Mutating a minibinder against a prolyl-tRNA editing protein

The target is a prolyl-tRNA editing protein from Weissella.

Target sequence: MTPIEQVTQKLKSLGIGYTSVEHPPVFTTEEADKLIAGYAGTWTKTLLLNNSNKTEYYLVVMSDSARLDLKKFQSTVQSTRLSMASPERLKLKLGVTPGSVSIFGLLNNVDHDVHVYFDKQIVSTETLVFHPNDNTQTWFIKTGDVMKFVQEMGFEPSIVAL

Starting binder: GEEEKERQLEKILDLVDDFFDDLGLYFYYNSGYKNFKYYAKLFDKIEEEREKARKFAKKAFEELKKLDGDKLYDKLKEIVQKYLKKAAEKILRQ

This is the structural model for those sequences.
Amino acid sequence: MTPIEQVTQKLKSLGIGYTSVEHPPVFTTEEADKLIAGYAGTWTKTLLLNNSNKTEYYLVVMSDSARLDLKKFQSTVQSTRLSMASPERLKLKLGVTPGSVSIFGLLNNVDHDVHVYFDKQIVSTETLVFHPNDNTQTWFIKTGDVMKFVQEMGFEPSIVAL
Amino acid sequence: GEEEKERQLEKILDLVDDFFDDLGLYFYYNSGYKNFKYYAKLFDKIEEEREKARKFAKKAFEELKKLDGDKLYDKLKEIVQKYLKKAAEKILRQ
């Protein structure tokens, strides 16, 4: 069973629906707008960060158009220096590659050492948009259902101003 | 004092780490995800150059500290920033 099939099966078991659109690879926002016109949602991106001794991990979900202010985020979460997790750490903690980072990787975080953060700006919107597998598949899922998924995986999502 | 000089070194090391963290985010935002093996090598190279830059900064500090100038921080920052620019050019040529 592929990682995306495991996520789909889990969402079904939780009664969570989503809209999935398959399309040719998209590399720009302009390309995406043309291919999925008529679907509404807030585009997101997801980063995994770790502290220097790799004892704490932070999964940050934010608007695709935003850029994370690392110093501000460090202050908000009261952490020492944070850096982007390596590809090896992505695989270890979330079972994902750099091209498939999303909150759905929490299914694979057996150590429960990933702290989940959502930008306040995207949480106020009704529908969030993800590339859960790669840039050929786009999911539209209600924000409340995203939060439910995170909670059902055993994590407490935090909402902060990024 | 010696404590103030050590704080100046810590500020320079923060500048080095900020530079490489920002560089990593730059590649993330401008996506080298076309081939994740390539991205993994790029990430490894960034970390390798970070460690080299941190070592360079510490060595420069020890040399400049011995010369003892009123503007230790400014001199160290100038030298380290020049080093960081060259390190970024090496990474971009990969």
């Amino acid at each position: 069973m592929t990682p995306i099939e495991q996520v789909t099966q889990k969402l079904k078991s939780l009664g969570i629906g989503y809209t999935s659109v398959e399309h040719p690879p998209v590399f720009t926002t302009e390309e995406a707008d043309k291919l999925i016109a008529g679907y509404a949602g807030t585009w997101t991106k997801t980063l995994l960060l770790n502290n220097s001794n790799k004892t704490e991990y932070y999964l940050v979900v934010m608007s695709d158009s935003a850029r994370l202010d690392l110093k501000k985020f460090q202050s908000t979460v009261q952490s020492t220096r944070l850096s982007m997790a390596s590809p090896e750490r992505l695989k270890l903690k979330l079972g994902v590659t750099p091209g498939s980072v999303s909150i759905f990787g929490l299914l694979n975080n057996v150590d429960h050492d990933v702290h989940v953060y959502f930008d306040k700006q995207i949480v106020s919107t009704e529908t969030l948009v993800f590339h859960p597998n790669d840039n050929t598949q786009t999911w539209f899922i209600k924000t409340g259902d995203v939060m439910k998924f995170v909670q059902e995986m055993g994590f407490e999502p935090s909402i902060v101003a990024l | 004092g010696e404590e103030e000089k050590e704080r100046q070194l810590e500020k320079i090391l923060d500048l080095v780490d900020d530079f490489f963290d920002d560089l990593g985010l730059y590649f993330y935002y401008n996506s080298g995800y076309k081939n994740f093996k390539y991205y993994a090598k790029l990430f490894d190279k960034i970390e390798e150059e970070r460690e080299k830059a941190r070592k360079f900064a510490k060595k420069a500090f020890e040399e400049l500290k011995k010369l003892d100038g009123d503007k230790l921080y400014d001199k160290l920052k100038e030298i380290v920033q020049k080093y960081l620019k060259k390190a970024a050019e090496k990474i971009l040529r990969q």

All structures and binding outcomes here were predicted by computer rather than measured.

The first design carried Leu25→Gln/Tyr33→Lys/Arg50→Phe, and its predicted effect on binding was a reduction from the starting binder, which served as the initial template. Gln25 hydrogen-bonded to the backbone of target Leu68 but gave up leucine's packing on target Leu70. Lys33 and Phe50 found target Phe27 and Arg81, while the pose shifted and binder Asp14 lost Arg81. A polar residue on a hydrophobic patch may have contributed.

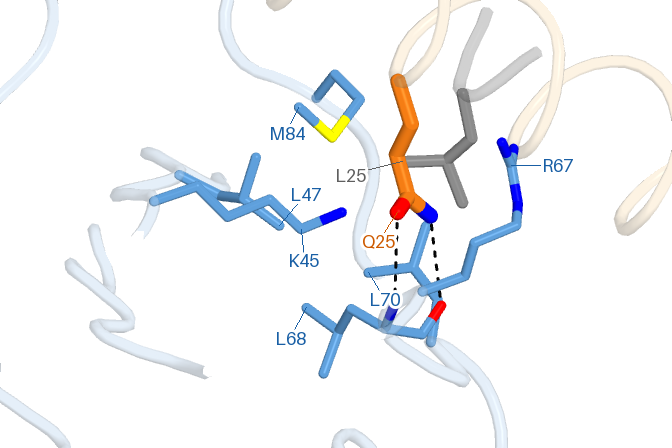
Leu25→Gln near target Leu68, Leu70 and Met84, with the old side chain gray, the new one orange and target residues blue. Dashes in these pictures mark polar contacts in a single prediction; the description keeps to bonds found in a majority of the models.

With Gly24→Tyr/Tyr29→Ala/Phe43→Lys, predicted affinity fell sharply, and no reliable complex emerged. Tyr29 had rested on target Lys45 and Arg67, and Phe43 on target Met84 through Pro87. Removing both rings while adding bulk beside Met84 may have been too disruptive.

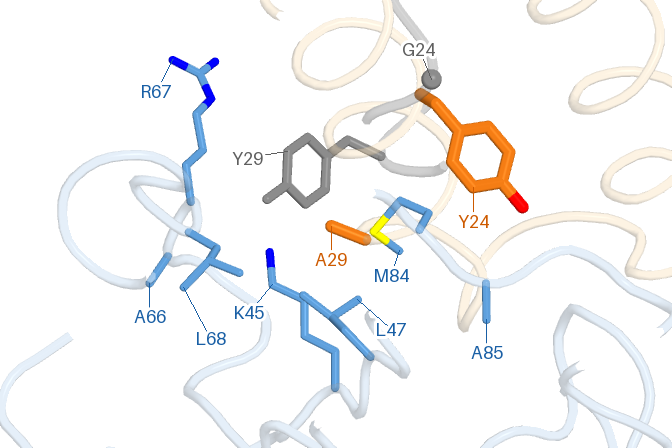
Tyr29→Ala and Gly24→Tyr near target Lys45, Arg67 and Met84.

Once Tyr33→Met was introduced, the modelled binder was neither tighter nor weaker. This loop position went from grazing target Gly99 to lying against target Val26, Phe27 and His131, with no evident payoff.

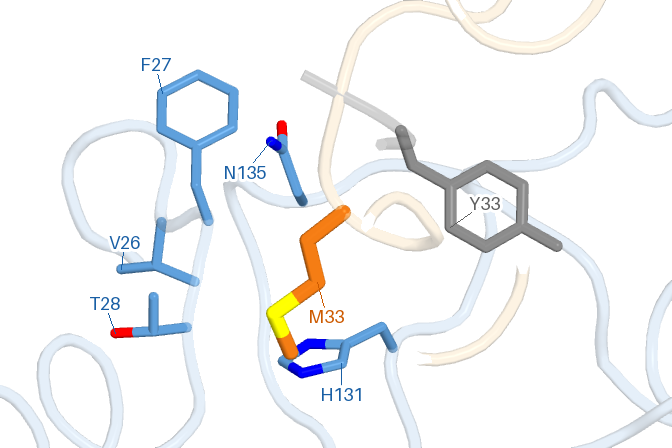
Tyr33→Met near target Val26, Phe27 and His131, with the old binder overlaid on the new pose.

Honestly, the Tyr39→Phe/Asp74→Glu mutant looked like an improvement in the prediction, and it became the template. Without its hydroxyl, the ring in the second helix moved from target Pro87 and Pro98 to Met84, plausibly suiting that nonpolar surface. Position 74 had no lasting target contact either way, though its contribution was not tested separately.

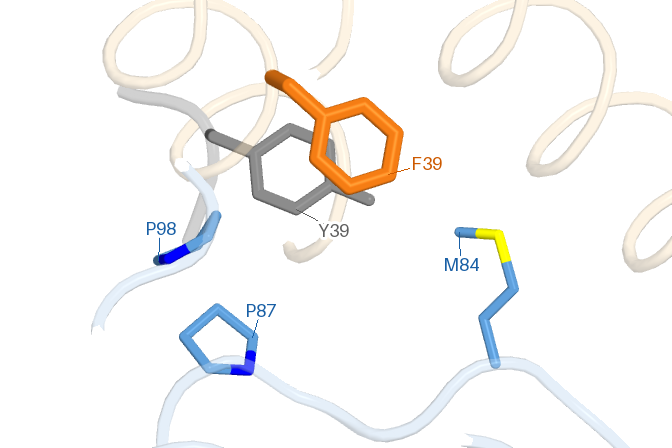
Tyr39→Phe beside target Met84, Pro87 and Pro98.

The computed effect of Asp14→Met/Phe43→Trp was a large reduction in binding, with no convincing pose. Methionine could not keep Asp14's salt bridge to target Arg81, and tryptophan may have been too large for the spot by target Pro87.

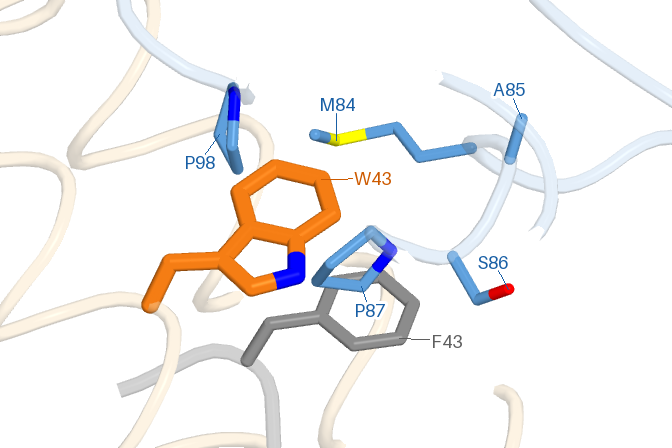
Phe43→Trp beside target Met84 through Pro87.

Following Tyr29→Asp/Tyr33→Arg/Ala40→Ser, predicted affinity held steady. Asp29 replaced aromatic packing with salt bridges to target Lys45 and Arg67, Arg33 let go of target His131, and Ser40 settled on target Pro87. Gains and losses may have cancelled.

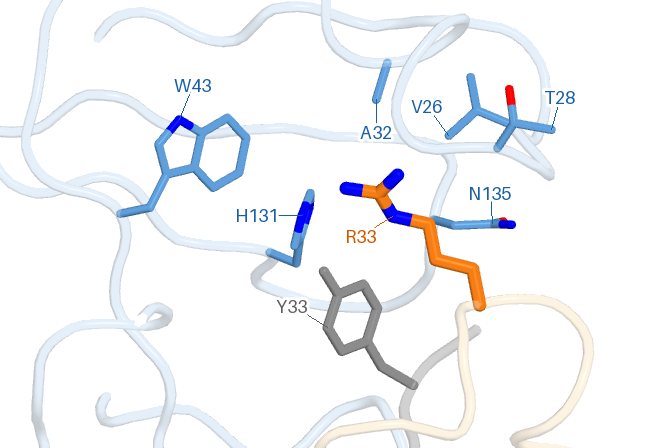
Tyr33→Arg near target Trp43, His131 and Asn135, with the old binder overlaid on the new pose.

Once Tyr26→Asp/Tyr29→Asp/Phe43→Tyr went in, the binder was predicted to be tighter, and this became the template. Position 26, previously without a stable partner, formed a salt bridge to target Arg67, as did binder Asp22, while Asp29 paired with target Lys45. Tyr43 kept a ring on target Pro87. Matching acids to this basic patch probably helped, although no mutation can take sole credit.

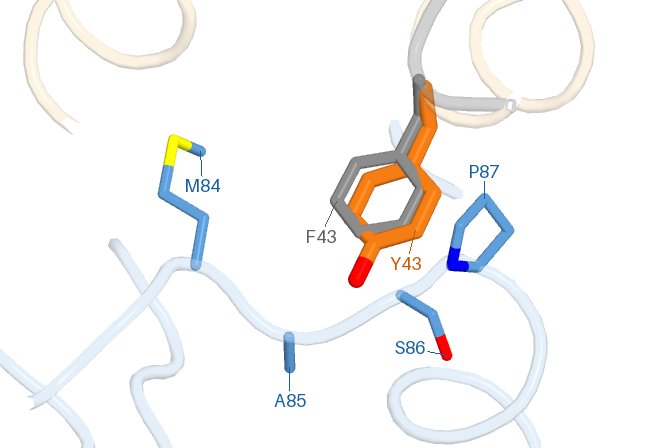
Phe43→Tyr beside target Ala85, Ser86 and Pro87.

The Asp18→Gly/Asp21→Asn/Tyr28→Met mutant looked like a big step backward, as the prediction could not place it reliably. It removed the charges that had engaged target Lys71 and Arg81, along with Tyr28's hydrogen bond to the backbone of target Thr46. Glycine may also have loosened the first helix.

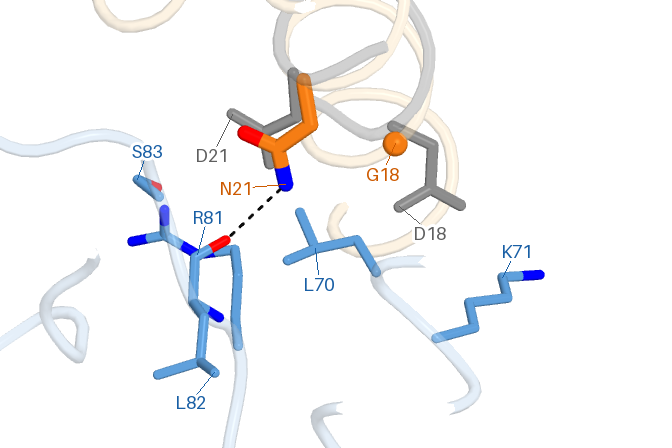
Asp21→Asn and Asp18→Gly near target Lys71, Arg81 and Ser83.

The effect of Gly24→Ile on predicted binding was an improvement, and it joined the template. Glycine had only brushed target Met84, whereas isoleucine packed against it, presumably filling a hydrophobic gap. Binder Tyr28 also gained packing on target Thr46, and Tyr33 a backbone hydrogen bond with target Val101. Here the gain could be assigned to one mutation.

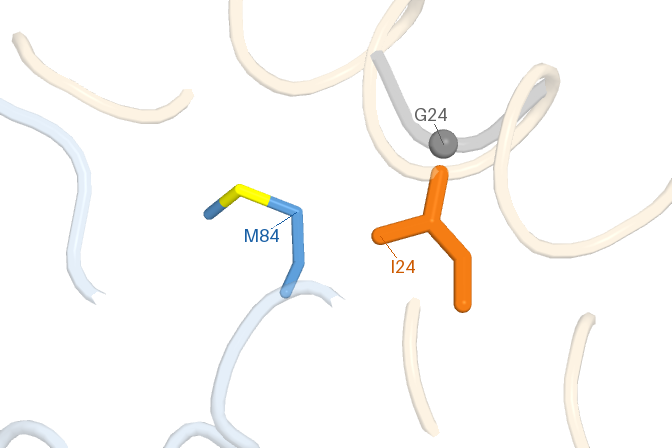
Gly24→Ile beside target Met84.

With Leu15→Glu/Asp21→Asn/Ile79→Ala, computed affinity decreased. Asn21 still touched target Ser83 but lost the hydrogen bond to it and the salt bridge to target Arg81. Positions 15 and 79 had no persistent target contacts, but replacing their hydrophobic side chains could have weakened the binder's own fold.

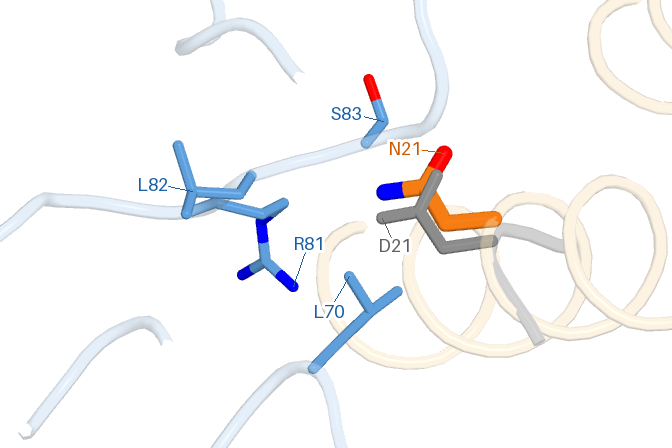
Asp21→Asn near target Arg81 and Ser83.

Once Asp18→Ala/Tyr43→Glu was introduced, the binder was predicted to be much weaker and had no dependable pose. Alanine could not bridge target Lys71 and Arg81, and glutamate put a charge where a ring had covered target Ser86 and Pro87. Either loss could have mattered.

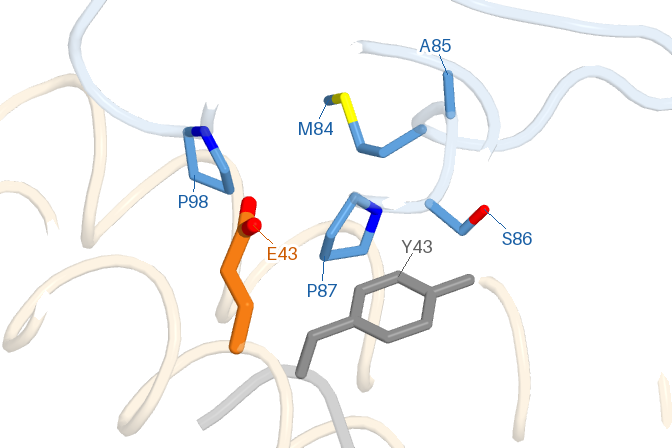
Tyr43→Glu near target Ser86 and Pro87.

Honestly, the Asp18→Glu/Asp21→Lys/Leu25→Lys mutant looked like a major setback in the model, which found no credible complex. Glu18 kept its charge, but Lys21 replaced an acid facing target Arg81, and Lys25 replaced a leucine nestled among target Arg67, Leu68, Leu70 and Met84. Charge repulsion and lost hydrophobic packing were likely causes.

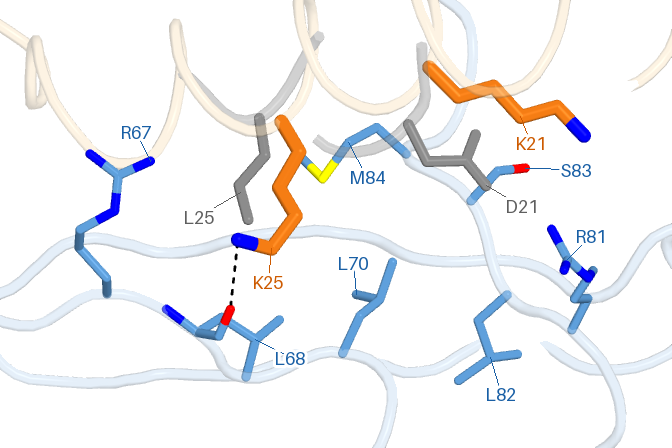
Leu25→Lys and Asp21→Lys near target Arg67, Leu70, Arg81 and Met84.

The predicted effect of Tyr33→Arg/Phe36→Pro/Ala40→Asn was neutral. Arg33 traded tyrosine's hydrogen bonds for a salt bridge to target Asp64, and Asn40 stayed on target Pro87. Pro36 touched target Pro98 in place of phenylalanine's broad contact with target Pro87, Leu90, Val96 and Thr97. The contacts did not make clear why this cost so little.

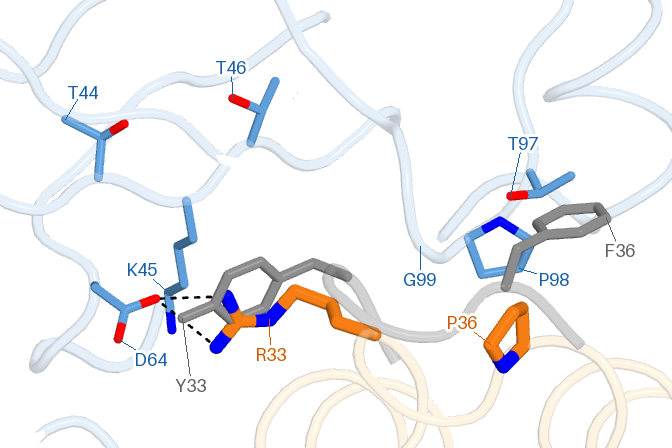
Tyr33→Arg and Phe36→Pro near target Lys45, Asp64 and Pro98.

Following Asp17→Leu/Asp22→His/Asp29→Glu, modelled affinity dropped steeply. Leu17 still leaned on target Arg81, and Glu29 kept the salt bridge to target Lys45. His22, however, lost aspartate's salt bridge and hydrogen bond with target Arg67, and binder Leu25 also slipped off that arginine, making position 22 the leading suspect.

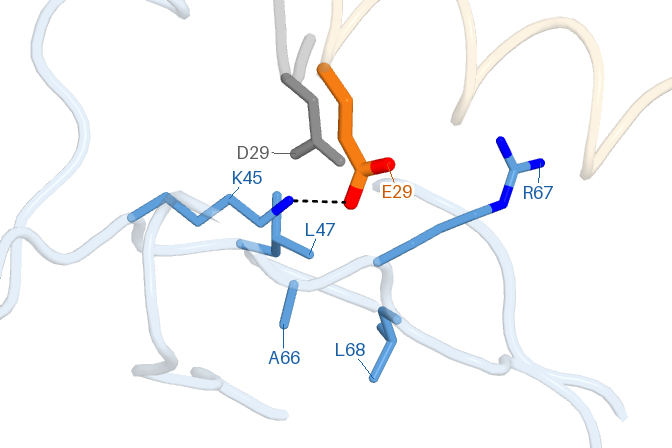
Asp29→Glu near target Lys45 and Arg67.

With Glu47→Ser in place, the binder was predicted to be neither tighter nor weaker. This fit a second-helix position where neither side chain consistently reached the target.

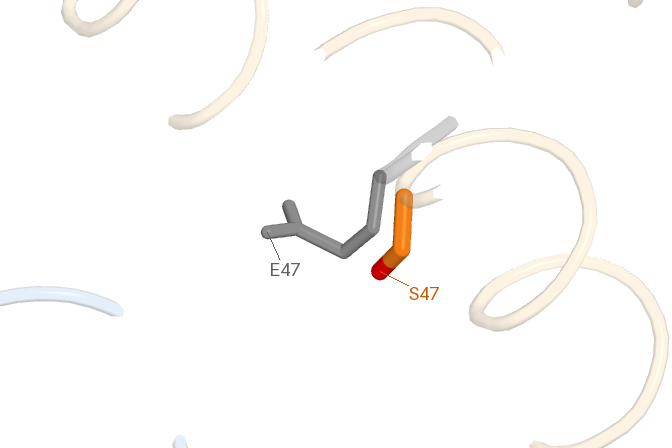
Glu47→Ser, with no target residue close enough to draw.

The Tyr28→Met/Tyr33→Arg mutant looked like a large step backward in the prediction. Met28 kept target Leu47 but lost the packing on target Thr46 and Met84 and the hydrogen bond to Thr46's backbone. Arg33 again paired with target Asp64, and the pose shifted. Since Arg33 had appeared in neutral designs, losing Tyr28 was the likelier cause.

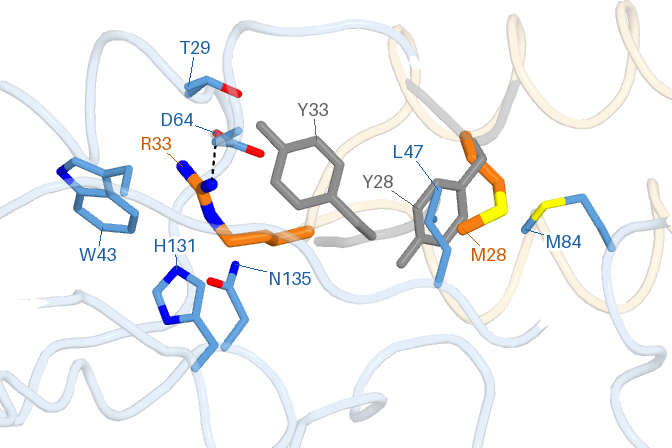
Tyr33→Arg and Tyr28→Met near target Trp43, Leu47, Asp64 and Met84, with the old binder overlaid on the new pose.

The computed effect of Asp14→Tyr/Lys34→Arg/Phe36→Thr was a reduction in binding. Arg34 kept much of lysine's packing and added a salt bridge to target Asp64. Thr36 hydrogen-bonded to target Thr97 but left target Pro87, Leu90 and Val96, while Tyr14 merely rested on target Arg81. Because Phe36 had been replaced before without a net penalty, the lost Asp14 salt bridge may have mattered more.

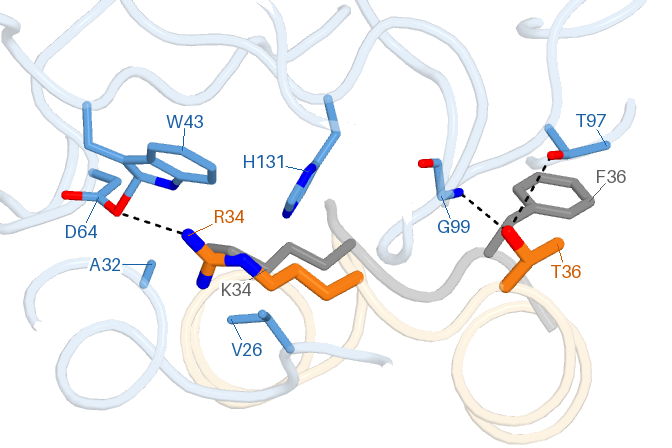
Lys34→Arg and Phe36→Thr near target Asp64, Thr97 and His131.

With Asp14→Asn/Asp22→His/Ala40→Asn, predicted affinity decreased greatly. Asn14 hydrogen-bonded to target Arg81 without a salt bridge, and His22 hardly reached target Arg67. Asn40, seen earlier in a neutral design, stayed on target Pro87. The missing negative charges were the likeliest explanation.

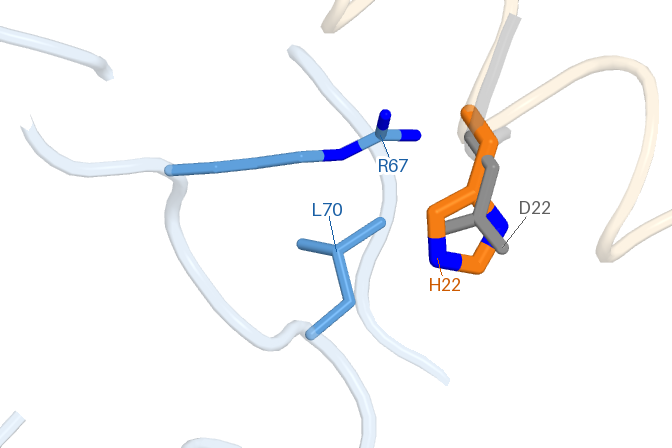
Asp22→His near target Arg67 and Leu70.

The best design overall was the template carrying Gly24→Ile/Tyr26→Asp/Tyr29→Asp/Tyr39→Phe/Phe43→Tyr/Asp74→Glu. It was predicted to bind far better than the starting binder, with a confidently modelled interface.

Final binder: GEEEKERQLEKILDLVDDFFDDLILDFYDNSGYKNFKYFAKLYDKIEEEREKARKFAKKAFEELKKLDGDKLYEKLKEIVQKYLKKAAEKILRQ

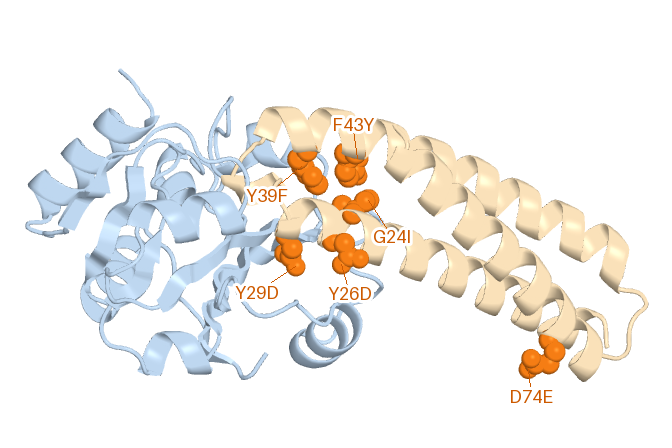
The final complex, with the target pale blue, the binder pale orange and side chains that differ from the start as orange spheres.

For this target, the predictions favor an acidic first helix: binder Asp14, Asp18 and Asp21 facing target Arg81, with Asp18 also reaching Lys71, then Asp22 and Asp26 facing target Arg67, and Asp29 facing target Lys45. Among these charges, they favor hydrophobic Ile24 and Leu25 around target Met84 and Leu70, and Tyr28 for both packing and a hydrogen bond to the backbone of target Thr46.

In the second helix, they favor Phe39 and a phenylalanine or tyrosine at 43 near target Pro87. The binder's loop added contacts around target Phe27 and His131, though binder positions 33, 36, 40 and 47 all changed in designs with little net predicted effect. The changes to avoid are removing or reversing the charge at 14, 18, 21 or 22, making 25 polar, replacing Tyr28, and putting a charge or tryptophan at 43. Those warnings came from combined mutations, so each is less certain than the predicted benefit of Ile24.